The target is the protein with UniProt accession Q56419.

Target sequence: MEGRTLEEVQEEVFKRHGVLVPKKELEDLAKALEEAGLLLTEKVEARLKEEEEKLKRERPMRLAGLSYPEGEREARAFLEAFRASYPGEGEEARVLLMPHLEPSRVPEVYGAALAALEKTPPPERIYLVGVAHRPLKEKAAALPVPFQTPFGPALPDLPALQALDALLPFELFNTPLAFREEHSLELPLFFLKGRFPEARVLPLLVARRSPELGEALKVVLRDFPGLLVLAVDLSHVGPRFGDTPLTRTLAEEARRRDLGFLERLAEGEPEAALAFLGANPTRIDGVEVVASLLPLLRERKGKVLAHRLDLEAPTLSAVGAGTLVL

Starting minibinder sequence: SPIEELKRLIEEAIRLAQEGREEEILEALKEAIKILIENGASPEEVAEIAFRAAMLLVRRGAPPELILRLVKEVARAAEEAGASRETVQRIAIEAYERIREEVG

Modelled complex:
Amino acid sequence: MEGRTLEEVQEEVFKRHGVLVPKKELEDLAKALEEAGLLLTEKVEARLKEEEEKLKRERPMRLAGLSYPEGEREARAFLEAFRASYPGEGEEARVLLMPHLEPSRVPEVYGAALAALEKTPPPERIYLVGVAHRPLKEKAAALPVPFQTPFGPALPDLPALQALDALLPFELFNTPLAFREEHSLELPLFFLKGRFPEARVLPLLVARRSPELGEALKVVLRDFPGLLVLAVDLSHVGPRFGDTPLTRTLAEEARRRDLGFLERLAEGEPEAALAFLGANPTRIDGVEVVASLLPLLRERKGKVLAHRLDLEAPTLSAVGAGTLVL
Amino acid sequence: SPIEELKRLIEEAIRLAQEGREEEILEALKEAIKILIENGASPEEVAEIAFRAAMLLVRRGAPPELILRLVKEVARAAEEAGASRETVQRIAIEAYERIREEVG
């Protein structure tokens, strides 16, 4: 009934068909349509509440059997195969930048991360900072629950998470549903848990630049030492990302942009790295993470271990991935 | 007066600490924080009150979890009283730092 009164509809039906439909029948129809819409809304809301309650207890694997093996024995063999795809040696990391792109697309980049972990003393905890692909209620969020892996649950570092929450001017535990399918945590975590099975984890997401997160983490990392991991991808170019079709020239520009960014980070100059990207940093996945964590990246020198611009021929697009130790 | 009300809240927090009534200390602290913010206290002054309240709990053997909760409640009270997010964070970090320096 597009803005008509029920009485107007009744009159129109009478004019056209010679039948007076009782007002009650029209009211019953309108009520039935409203109730159906309300029931659909209630069903969606109930499902979302159920998923949130599950996420208050644990975060299950979503990519087992798709991006990595489900079984522990096969998962360990998978790790070793990825390490072998990178022939170089790593370096000790206090900060590790690694991708969250599908592992099979950039095997040597993940292999370089594994090589760095081999040189890194087992940390008590890992600060795993990914990129939110779903909206958050705040600029950043955490989920203080076990994350399942083929190597067993990655347990949360509850004291460190509580300290981090206490030092933020917003509620850190704000958007559980954003973690449900978040591959930027799950994919790196598989590799990290495989190499450091005893480390606890702080699973963090950044949606938008949060200087407050960087200030709080500077204090928390001092008092709760651990490995800081930036789980970020680099350039996103081509039609899949709203750009013109990828050409050889555009691919080389993207590669130079990725390497120039990583090299400036490796010089301990994160502000210069951001400025190098120019006025529109949205072309690199990890910009918001780096911009949030400036206090933790300044004056920390390191090395770029690997980079690949992964070409997607069917979509004429590409995604960059790198491994940086600081 | 605001000064007299602050003195009353401080004295009450000391009495509650002697009686082991930790939740009521937190409530008195939150009220004191709001009064301080509403009357233009600096972040350092607010953090000092938070630090002193924390030490009442620490001396009675309060676990680290309760002390971190105290810092979070101070931040919440400051925000509720109208402090900017920058000021709220400054208060929380300053209080935390003073507590950590005192207890190691």
């Amino acid at each position: 009934m597009e803005g008509r009164t029920l009485e107007e509809v009744q009159e129109e039906v009478f004019k056209r068909h010679g039948v007076l439909v009782p007002k009650k029948e029209l009211e019953d129809l309108a009520k039935a349509l409203e109730e159906a819409g309300l029931l659909l809304t209630e069903k969606v809301e109930a499902r979302l509440k159920e998923e949130e309650e599950k996420l208050k207890r644990e975060r299950p694997m979503r990519l087992a059997g798709l991006s990595y093996p489900e079984g522990e024995r096969e998962a360990r063999a998978f790790l070793e195969a990825f390490r072998a795809s990178y022939p170089g040696e790593g370096e000790e990391a206090r900060v590790l930048l690694m991708p969250h792109l599908e592992p099979s697309r950039v095997p040597e980049v993940y292999g370089a991360a594994l090589a760095a972990l081999e040189k890194t003393p087992p940390p008590e905890r890992i600060y795993l900072v990914g990129v939110a692909h779903r909206p958050l209620k705040e600029k950043a969020a955490a989920l203080p629950v076990p994350f399942q892996t083929p190597f067993g649950p990655a347990l949360p570092d509850l004291p460190a998470l509580q300290a981090l929450d206490a030092l933020l001017p917003f509620e850190l535990f704000n958007t559980p549903l954003a973690f449900r399918e978040e591959h930027s945590l799950e994919l790196p975590l598989f590799f990290l848990k495989g190499r450091f099975p005893e480390a606890r984890v702080l699973p963090l997401l950044v949606a938008r630049r949060s200087p407050e997160l960087g200030e709080a983490l500077k204090v928390v990392l001092r008092d709760f030492p651990g490995l800081l991991v930036l789980a970020v991808d680099l350039s996103h170019v081509g039609p899949r990302f709203g750009d013109t079709p990828l050409t050889r020239t555009l691919a080389e520009e993207a590669r130079r942009r990725d390497l120039g960014f990583l090299e400036r980070l490796a010089e301990g100059e994160p502000e210069a790295a951001l400025a190098f990207l120019g006025a529109n940093p949205t072309r690199i996945d990890g910009v918001e993470v780096v911009a949030s964590l400036l206090p933790l990246l300044r004056e920390r020198k390191g090395k770029v271990l690997a980079h690949r611009l992964d070409l997607e021929a069917p979509t004429l697009s590409a995604v960059g991935a790198g491994t940086l130790v600081l | 007066s605001p000064i007299e009300e602050l003195k009353r809240l401080i004295e009450e927090a000391i009495r509650l600490a002697q009686e082991g009534r930790e939740e009521e200390i937190l409530e008195a602290l939150k009220e004191a924080i709001k009064i301080l913010i509403e009357n233009g206290a600096s972040p350092e002054e607010v953090a000092e009150i938070a630090f002193r309240a924390a030490m009442l709990l620490v001396r009675r053997g309060a676990p680290p979890e309760l002390i971190l909760r105290l810092v979070k409640e101070v931040a919440r009270a400051a925000e509720e009283a109208g402090a900017s997010r920058e000021t709220v964070q400054r208060i929380a970090i300053e209080a935390y730092e003073r507590i950590r320096e005192e207890v190691g």

All structures here were modelled, and every effect on binding is a prediction drawn from them, not a measurement.

The first step made Leu6Ala in the binder's helix 1, where the leucine had no lasting contact with the target. The change was predicted to strengthen binding, and this variant became the working design. The smaller alanine did not engage the target either, so the contacts did not explain the gain.

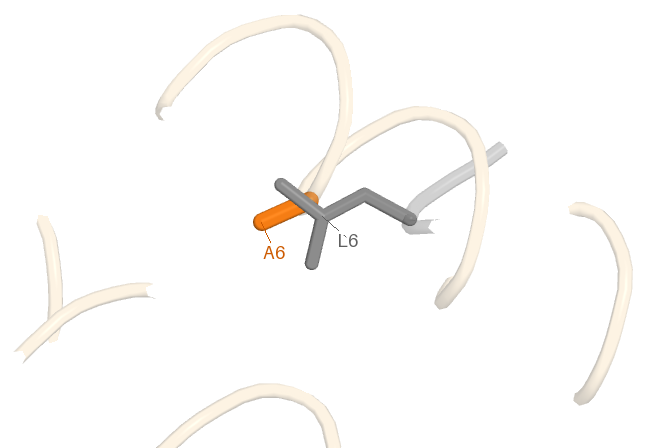
Leu6Ala, with the old side chain gray and the new one orange; target residues, blue in close-ups, are too distant to appear here. Dashes in these pictures mark polar contacts in a single prediction; the text follows the consensus of the predictions, so the two can differ.

The second step tried Ala28Lys/Glu79Lys. Ala28 in helix 2 lay outside the interface, while Glu79 in helix 4 grazed target Pro169. This binder matched the working design in predicted binding and was set aside. Lys28 found no partner, and Lys79 only brushed target Pro169 and Phe170, perhaps too lightly for its reversed charge to matter. Elsewhere, binder Lys72 gained a salt bridge to target Glu171, and binder Arg85 settled against target Phe170.

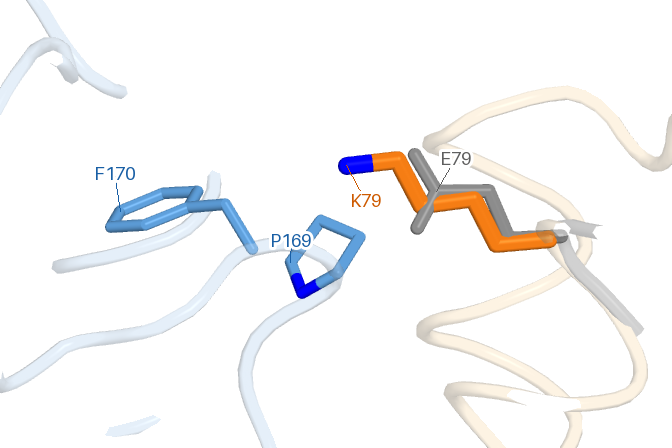
Glu79Lys beside target Pro169 and Phe170.

Next came Val71Ile/Glu79Lys, pairing that charge reversal with a change to a helix 4 valine that rested on target Ala166. Predicted affinity was preserved, and the working design stayed as it was. Ile71 met the same alanine, suggesting that either branched hydrophobic residue could cover it, and Lys79 skimmed target Glu138, Pro169 and Phe170. Binder Lys72 and Arg85 gained salt bridges to target Glu171 and Glu212, respectively, although Arg85 also approached the like charge of target Lys139.

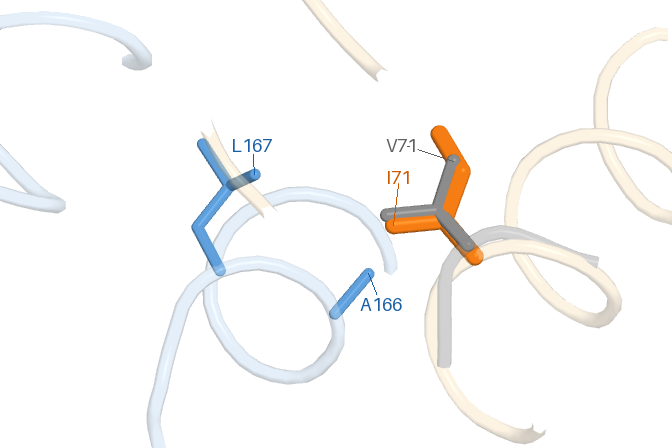
Val71Ile with target Ala166 and Leu167.

The fourth step, Ile25Leu/Leu57Phe, altered residues in helices 2 and 3 that had no regular target partners. The computed effect on binding was essentially null, and the pair was not adopted. Neither new side chain joined the interface. Binder Glu65 lost its backbone hydrogen bond to target Gln162, and binder Val71 and Ala92 lost their packing against target Ala166 and Leu167, respectively, which suggested some tolerance at these contacts.

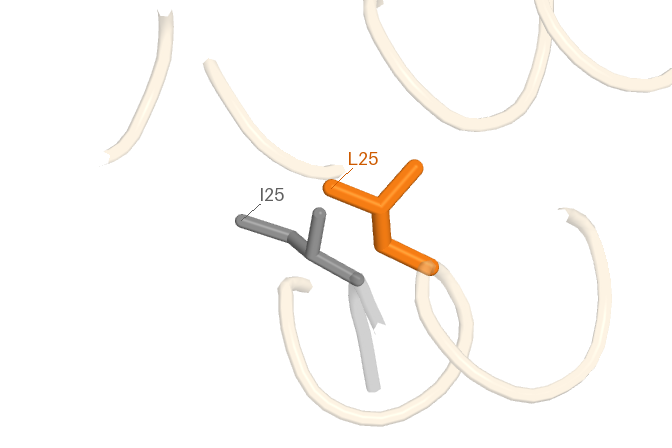
Ile25Leu, with no target residue near enough to draw.

The fifth step combined those two changes with the one facing target Ala166, giving Ile25Leu/Leu57Phe/Val71Ile. Predicted binding was flat against the working design, which was retained. Ile71 again lay against target Ala166, and binder Glu65 added packing against target Gln162, apparently too small an adjustment to matter.

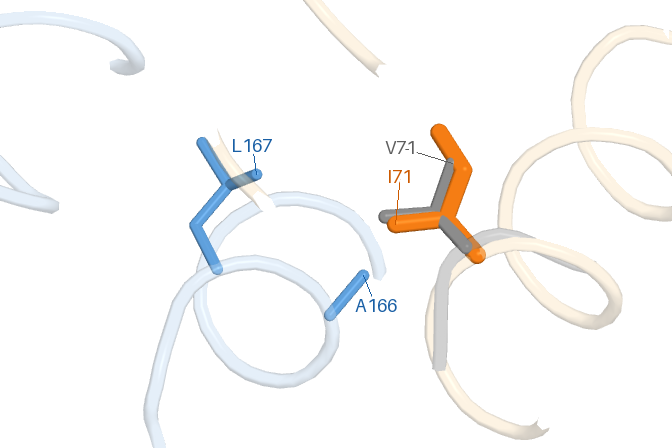
Val71Ile near target Ala166 and Leu167.

The sixth step made Ile25Leu/Ile49Met/Leu57Phe/Val71Ile/Ala75Gly, adding positions 49 in helix 3 and 75 in helix 4. Of the replaced residues, only Val71 consistently touched the target, at Ala166. Introduced together, the changes were a slight improvement for predicted binding, and all entered the working design. Ile71 kept the contact with target Ala166, which binder Leu68 now shared. Comparison with the fifth step pointed to Ile49Met/Ala75Gly, without separating the two. Neither new residue engaged the target, but a flexible methionine and a tiny glycine may have let the helices settle differently.

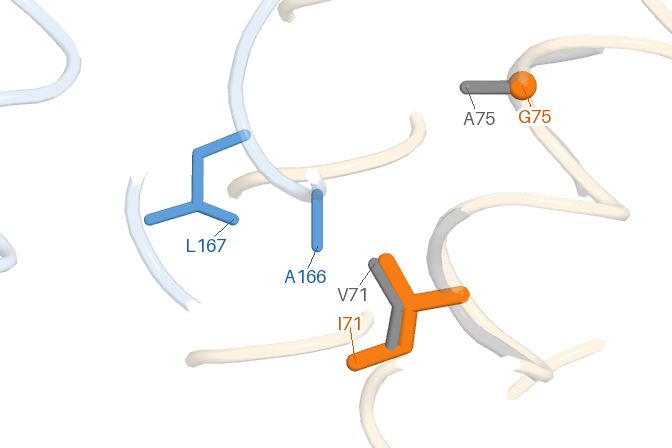
Val71Ile and Ala75Gly with target Ala166 and Leu167.

The seventh step was Arg100Trp in helix 5. The arginine lay against target Arg222 and Asp223, close to the like charge of the former and salt-bridged to the latter. The change was predicted to weaken binding severely and was discarded. The binder could no longer be placed reliably on the target, so no new contacts could be trusted. A bulky, neutral tryptophan cannot form a salt bridge and probably fitted this charged patch poorly.

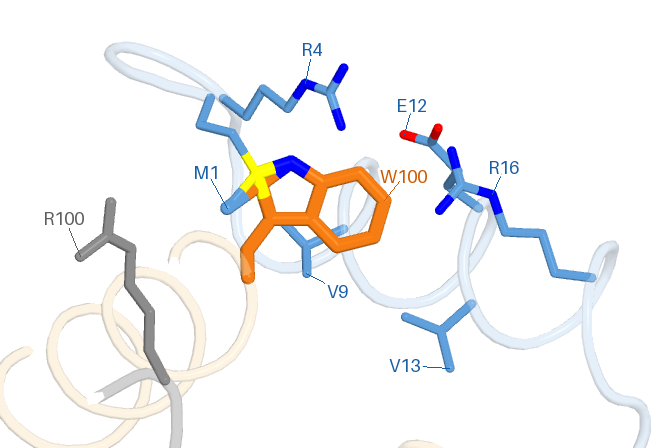
Arg100Trp, with the previous binder overlaid on the new pose and target Met1, Arg4, Val9, Glu12, Val13 and Arg16 drawn.

The eighth step, Glu22Leu, replaced a helix 2 glutamate outside the interface. The resulting binder was level with the working design in computed affinity and was not kept. Leu22 also stayed off the target, which may be why removing the charge mattered little, although binder Ile93 picked up a contact with target Val219.

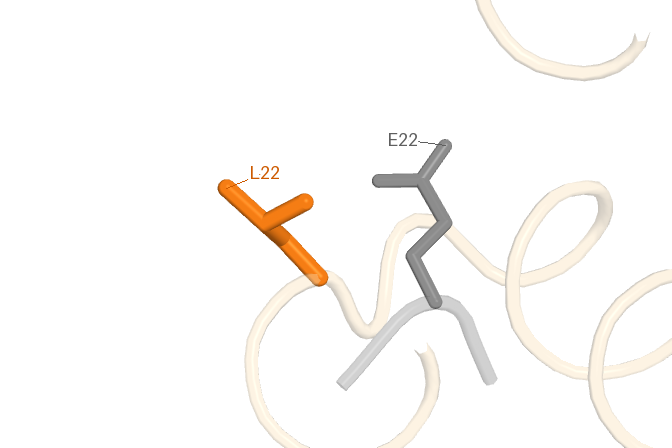
Glu22Leu, with the previous binder overlaid on the new pose and no target residue in range.

The ninth step made Glu22Leu/Ala28Lys, at two helix 2 positions without stable target contacts. With both changes made, predicted affinity slipped, and the pair was dropped. Neither new residue engaged the target, while binder Ile71 lost its packing against target Ala166. A similar loss had been tolerated in the fourth step, so the contacts offered no full explanation.

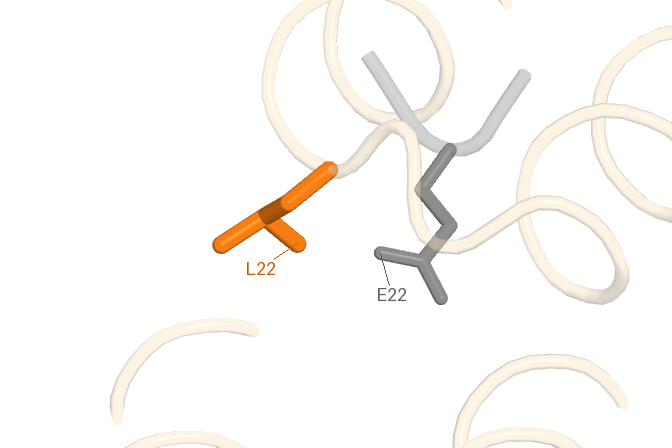
Glu22Leu after superposing the previous binder on the new pose, with no target residue close enough to show.

The tenth step tried Ala28Lys/Ala53Leu/Leu56Glu in helices 2 and 3, where none of the old residues held on to the target. The predicted effect on binding was slightly favorable, and all three were carried forward. No contacts were gained or lost. Altered internal packing or surface charge might have helped, but no single change could be credited. Lys28 had now appeared in neutral, unfavorable and favorable combinations, a reason not to judge a change by one grouping.

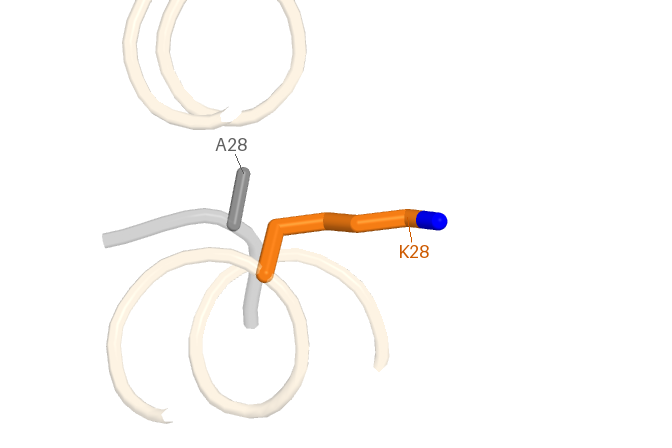
Ala28Lys, with no target residue within drawing distance.

The eleventh step, Met49Ile/Gly75Ala/Arg76Tyr, restored two original residues outside the interface and replaced a helix 4 arginine that formed a salt bridge with target Glu171. Predicted binding was down against the working design, so the set was rejected. Tyr76 lay against target Glu171 and hydrogen-bonded to its side chain and backbone, but binder Glu65 and Ile71 lost their respective contacts with target Gln162 and Ala166. The cost could have come from the tyrosine, from undoing part of the sixth step, or from both.

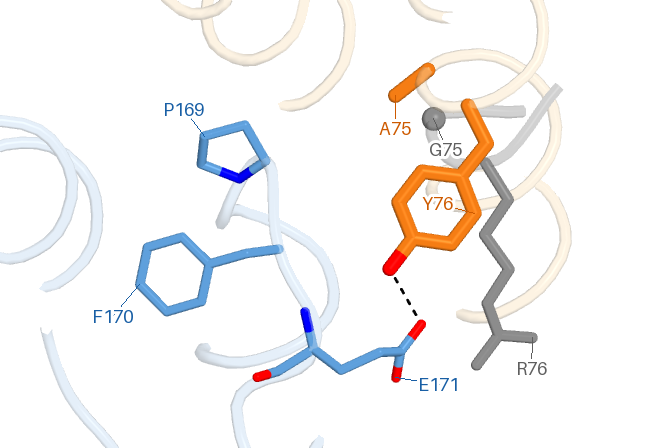
Arg76Tyr and Gly75Ala with target Pro169, Phe170 and Glu171.

The twelfth step made Met49Ile/Glu65Arg/Gly75Ala. Alongside the same reversions, it replaced Glu65 in helix 4, which leaned on target Gln162 and made a backbone hydrogen bond to it. The combination was a setback for predicted binding and was left behind. Arg65 kept the hydrogen bond, which needs no particular side chain, but lost the packing, and binder Ile71 again parted from target Ala166. The effect of the charge reversal could not be separated from that of the reversions.

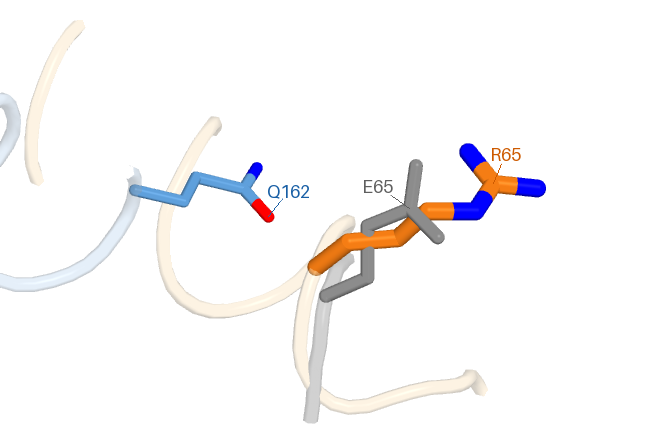
Glu65Arg beside target Gln162.

The thirteenth step, Met49Ile/Leu68Tyr/Gly75Ala, joined the reversions to a change at a helix 4 leucine nestled against target Gln162, Ala163 and Ala166. The set was predicted to weaken binding, and the working design stood. Tyr68 retained the first two contacts but not the third, and binder Glu65 lost its hydrogen bond to target Gln162. A large, flat ring may have suited this alanine-lined surface less well than leucine, though the shared reversions could also explain this decline and the previous two.

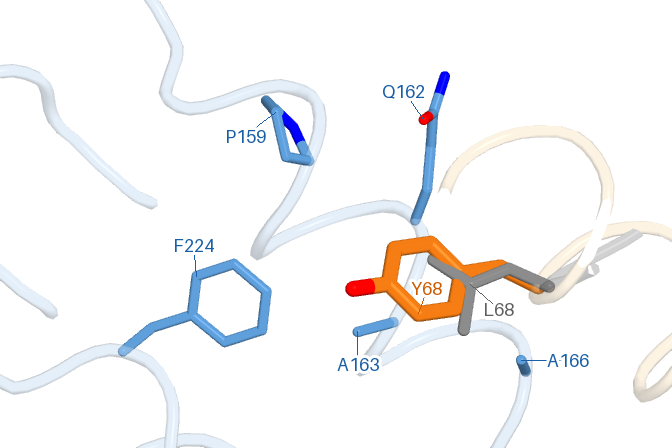
Leu68Tyr among target Pro159, Gln162, Ala163, Ala166 and Phe224.

The fourteenth step applied the reversions within Met49Ile/Gly75Ala/Gln89Leu. Gln89 in helix 5 hydrogen-bonded to the backbone of target Leu167 and Glu212 and pressed against target Pro169 and Glu212. This binder fell far short of the working design in predicted binding and was discarded. Its modelled placement was too uncertain to read contacts from. The drop exceeded those of the other variants with these reversions, plausibly because leucine's side chain cannot supply the hydrogen bonds of the glutamine amide.

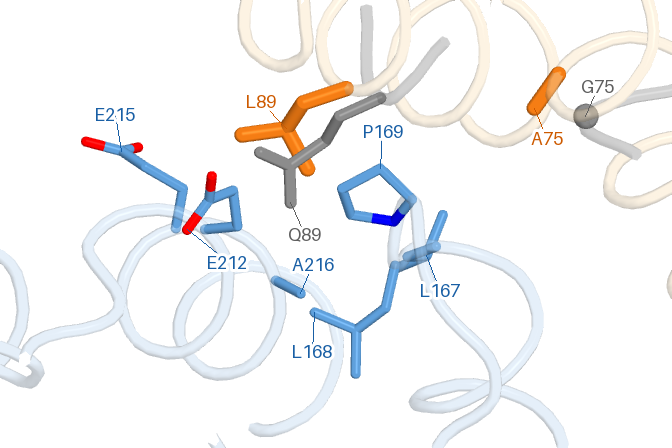
Gln89Leu and Gly75Ala with target Leu167, Leu168, Pro169, Glu212, Glu215 and Ala216.

The fifteenth step made Arg76Asn alone, replacing the arginine paired with target Glu171. Predicted affinity held about steady, and the change was not taken up. The shorter asparagine only grazed Glu171, while binder Arg85 gained packing and a salt bridge with target Glu212 and neared the positive target Lys139. The bridge at position 76 was apparently dispensable, or the new contacts compensated for it.

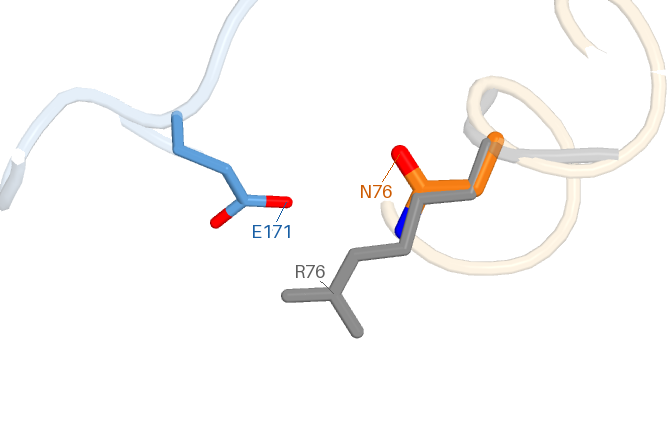
Arg76Asn beside target Glu171.

The best design overall came from the tenth step and was predicted to bind far better than the start. It carried Leu6Ala/Ile25Leu/Ala28Lys/Ile49Met/Ala53Leu/Leu56Glu/Leu57Phe/Val71Ile/Ala75Gly, and its interface was modelled with confidence.

Final sequence: SPIEEAKRLIEEAIRLAQEGREEELLEKLKEAIKILIENGASPEEVAEMAFRLAMEFVRRGAPPELILRLIKEVGRAAEEAGASRETVQRIAIEAYERIREEVG

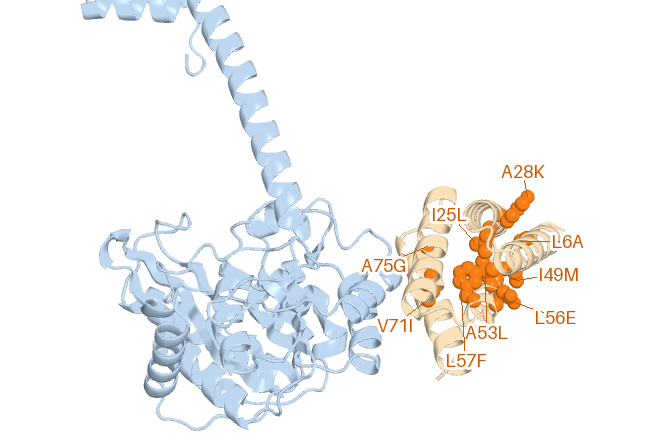
The final complex, with the target pale blue, the binder pale orange and side chains that differ from the start as orange spheres.

For this target, the predictions favored an interface carried by binder helices 4 and 5. On helix 4, Leu68 and a valine or isoleucine at 71 covered target Ala166, while Glu65 met target Gln162. Binder Lys72 paired with target Asp165 and hydrogen-bonded to the nearby backbone. On helix 5, nonpolar Val88, Ala92 and Ile93 covered target Pro169 and Leu167, and binder Tyr96 combined hydrophobic packing with a hydrogen bond to target Asp223. Binder Arg85 and Glu97 complemented the charges of target Glu138 and Arg222. Most of these positions were never varied, so their roles rested on modelled contacts alone.

The predictions most strongly favored keeping a positive arginine at binder position 100 and, with less direct evidence, a hydrogen-bonding glutamine at 89, whereas position 76 tolerated a small polar residue. They argued against the hydrophobic replacements tried at 89 and 100, against pairing Glu22Leu with Ala28Lys, and against combinations that reverted Met49 and Gly75. The predicted gains came from designs that preserved the polar anchors and changed mostly residues outside the interface.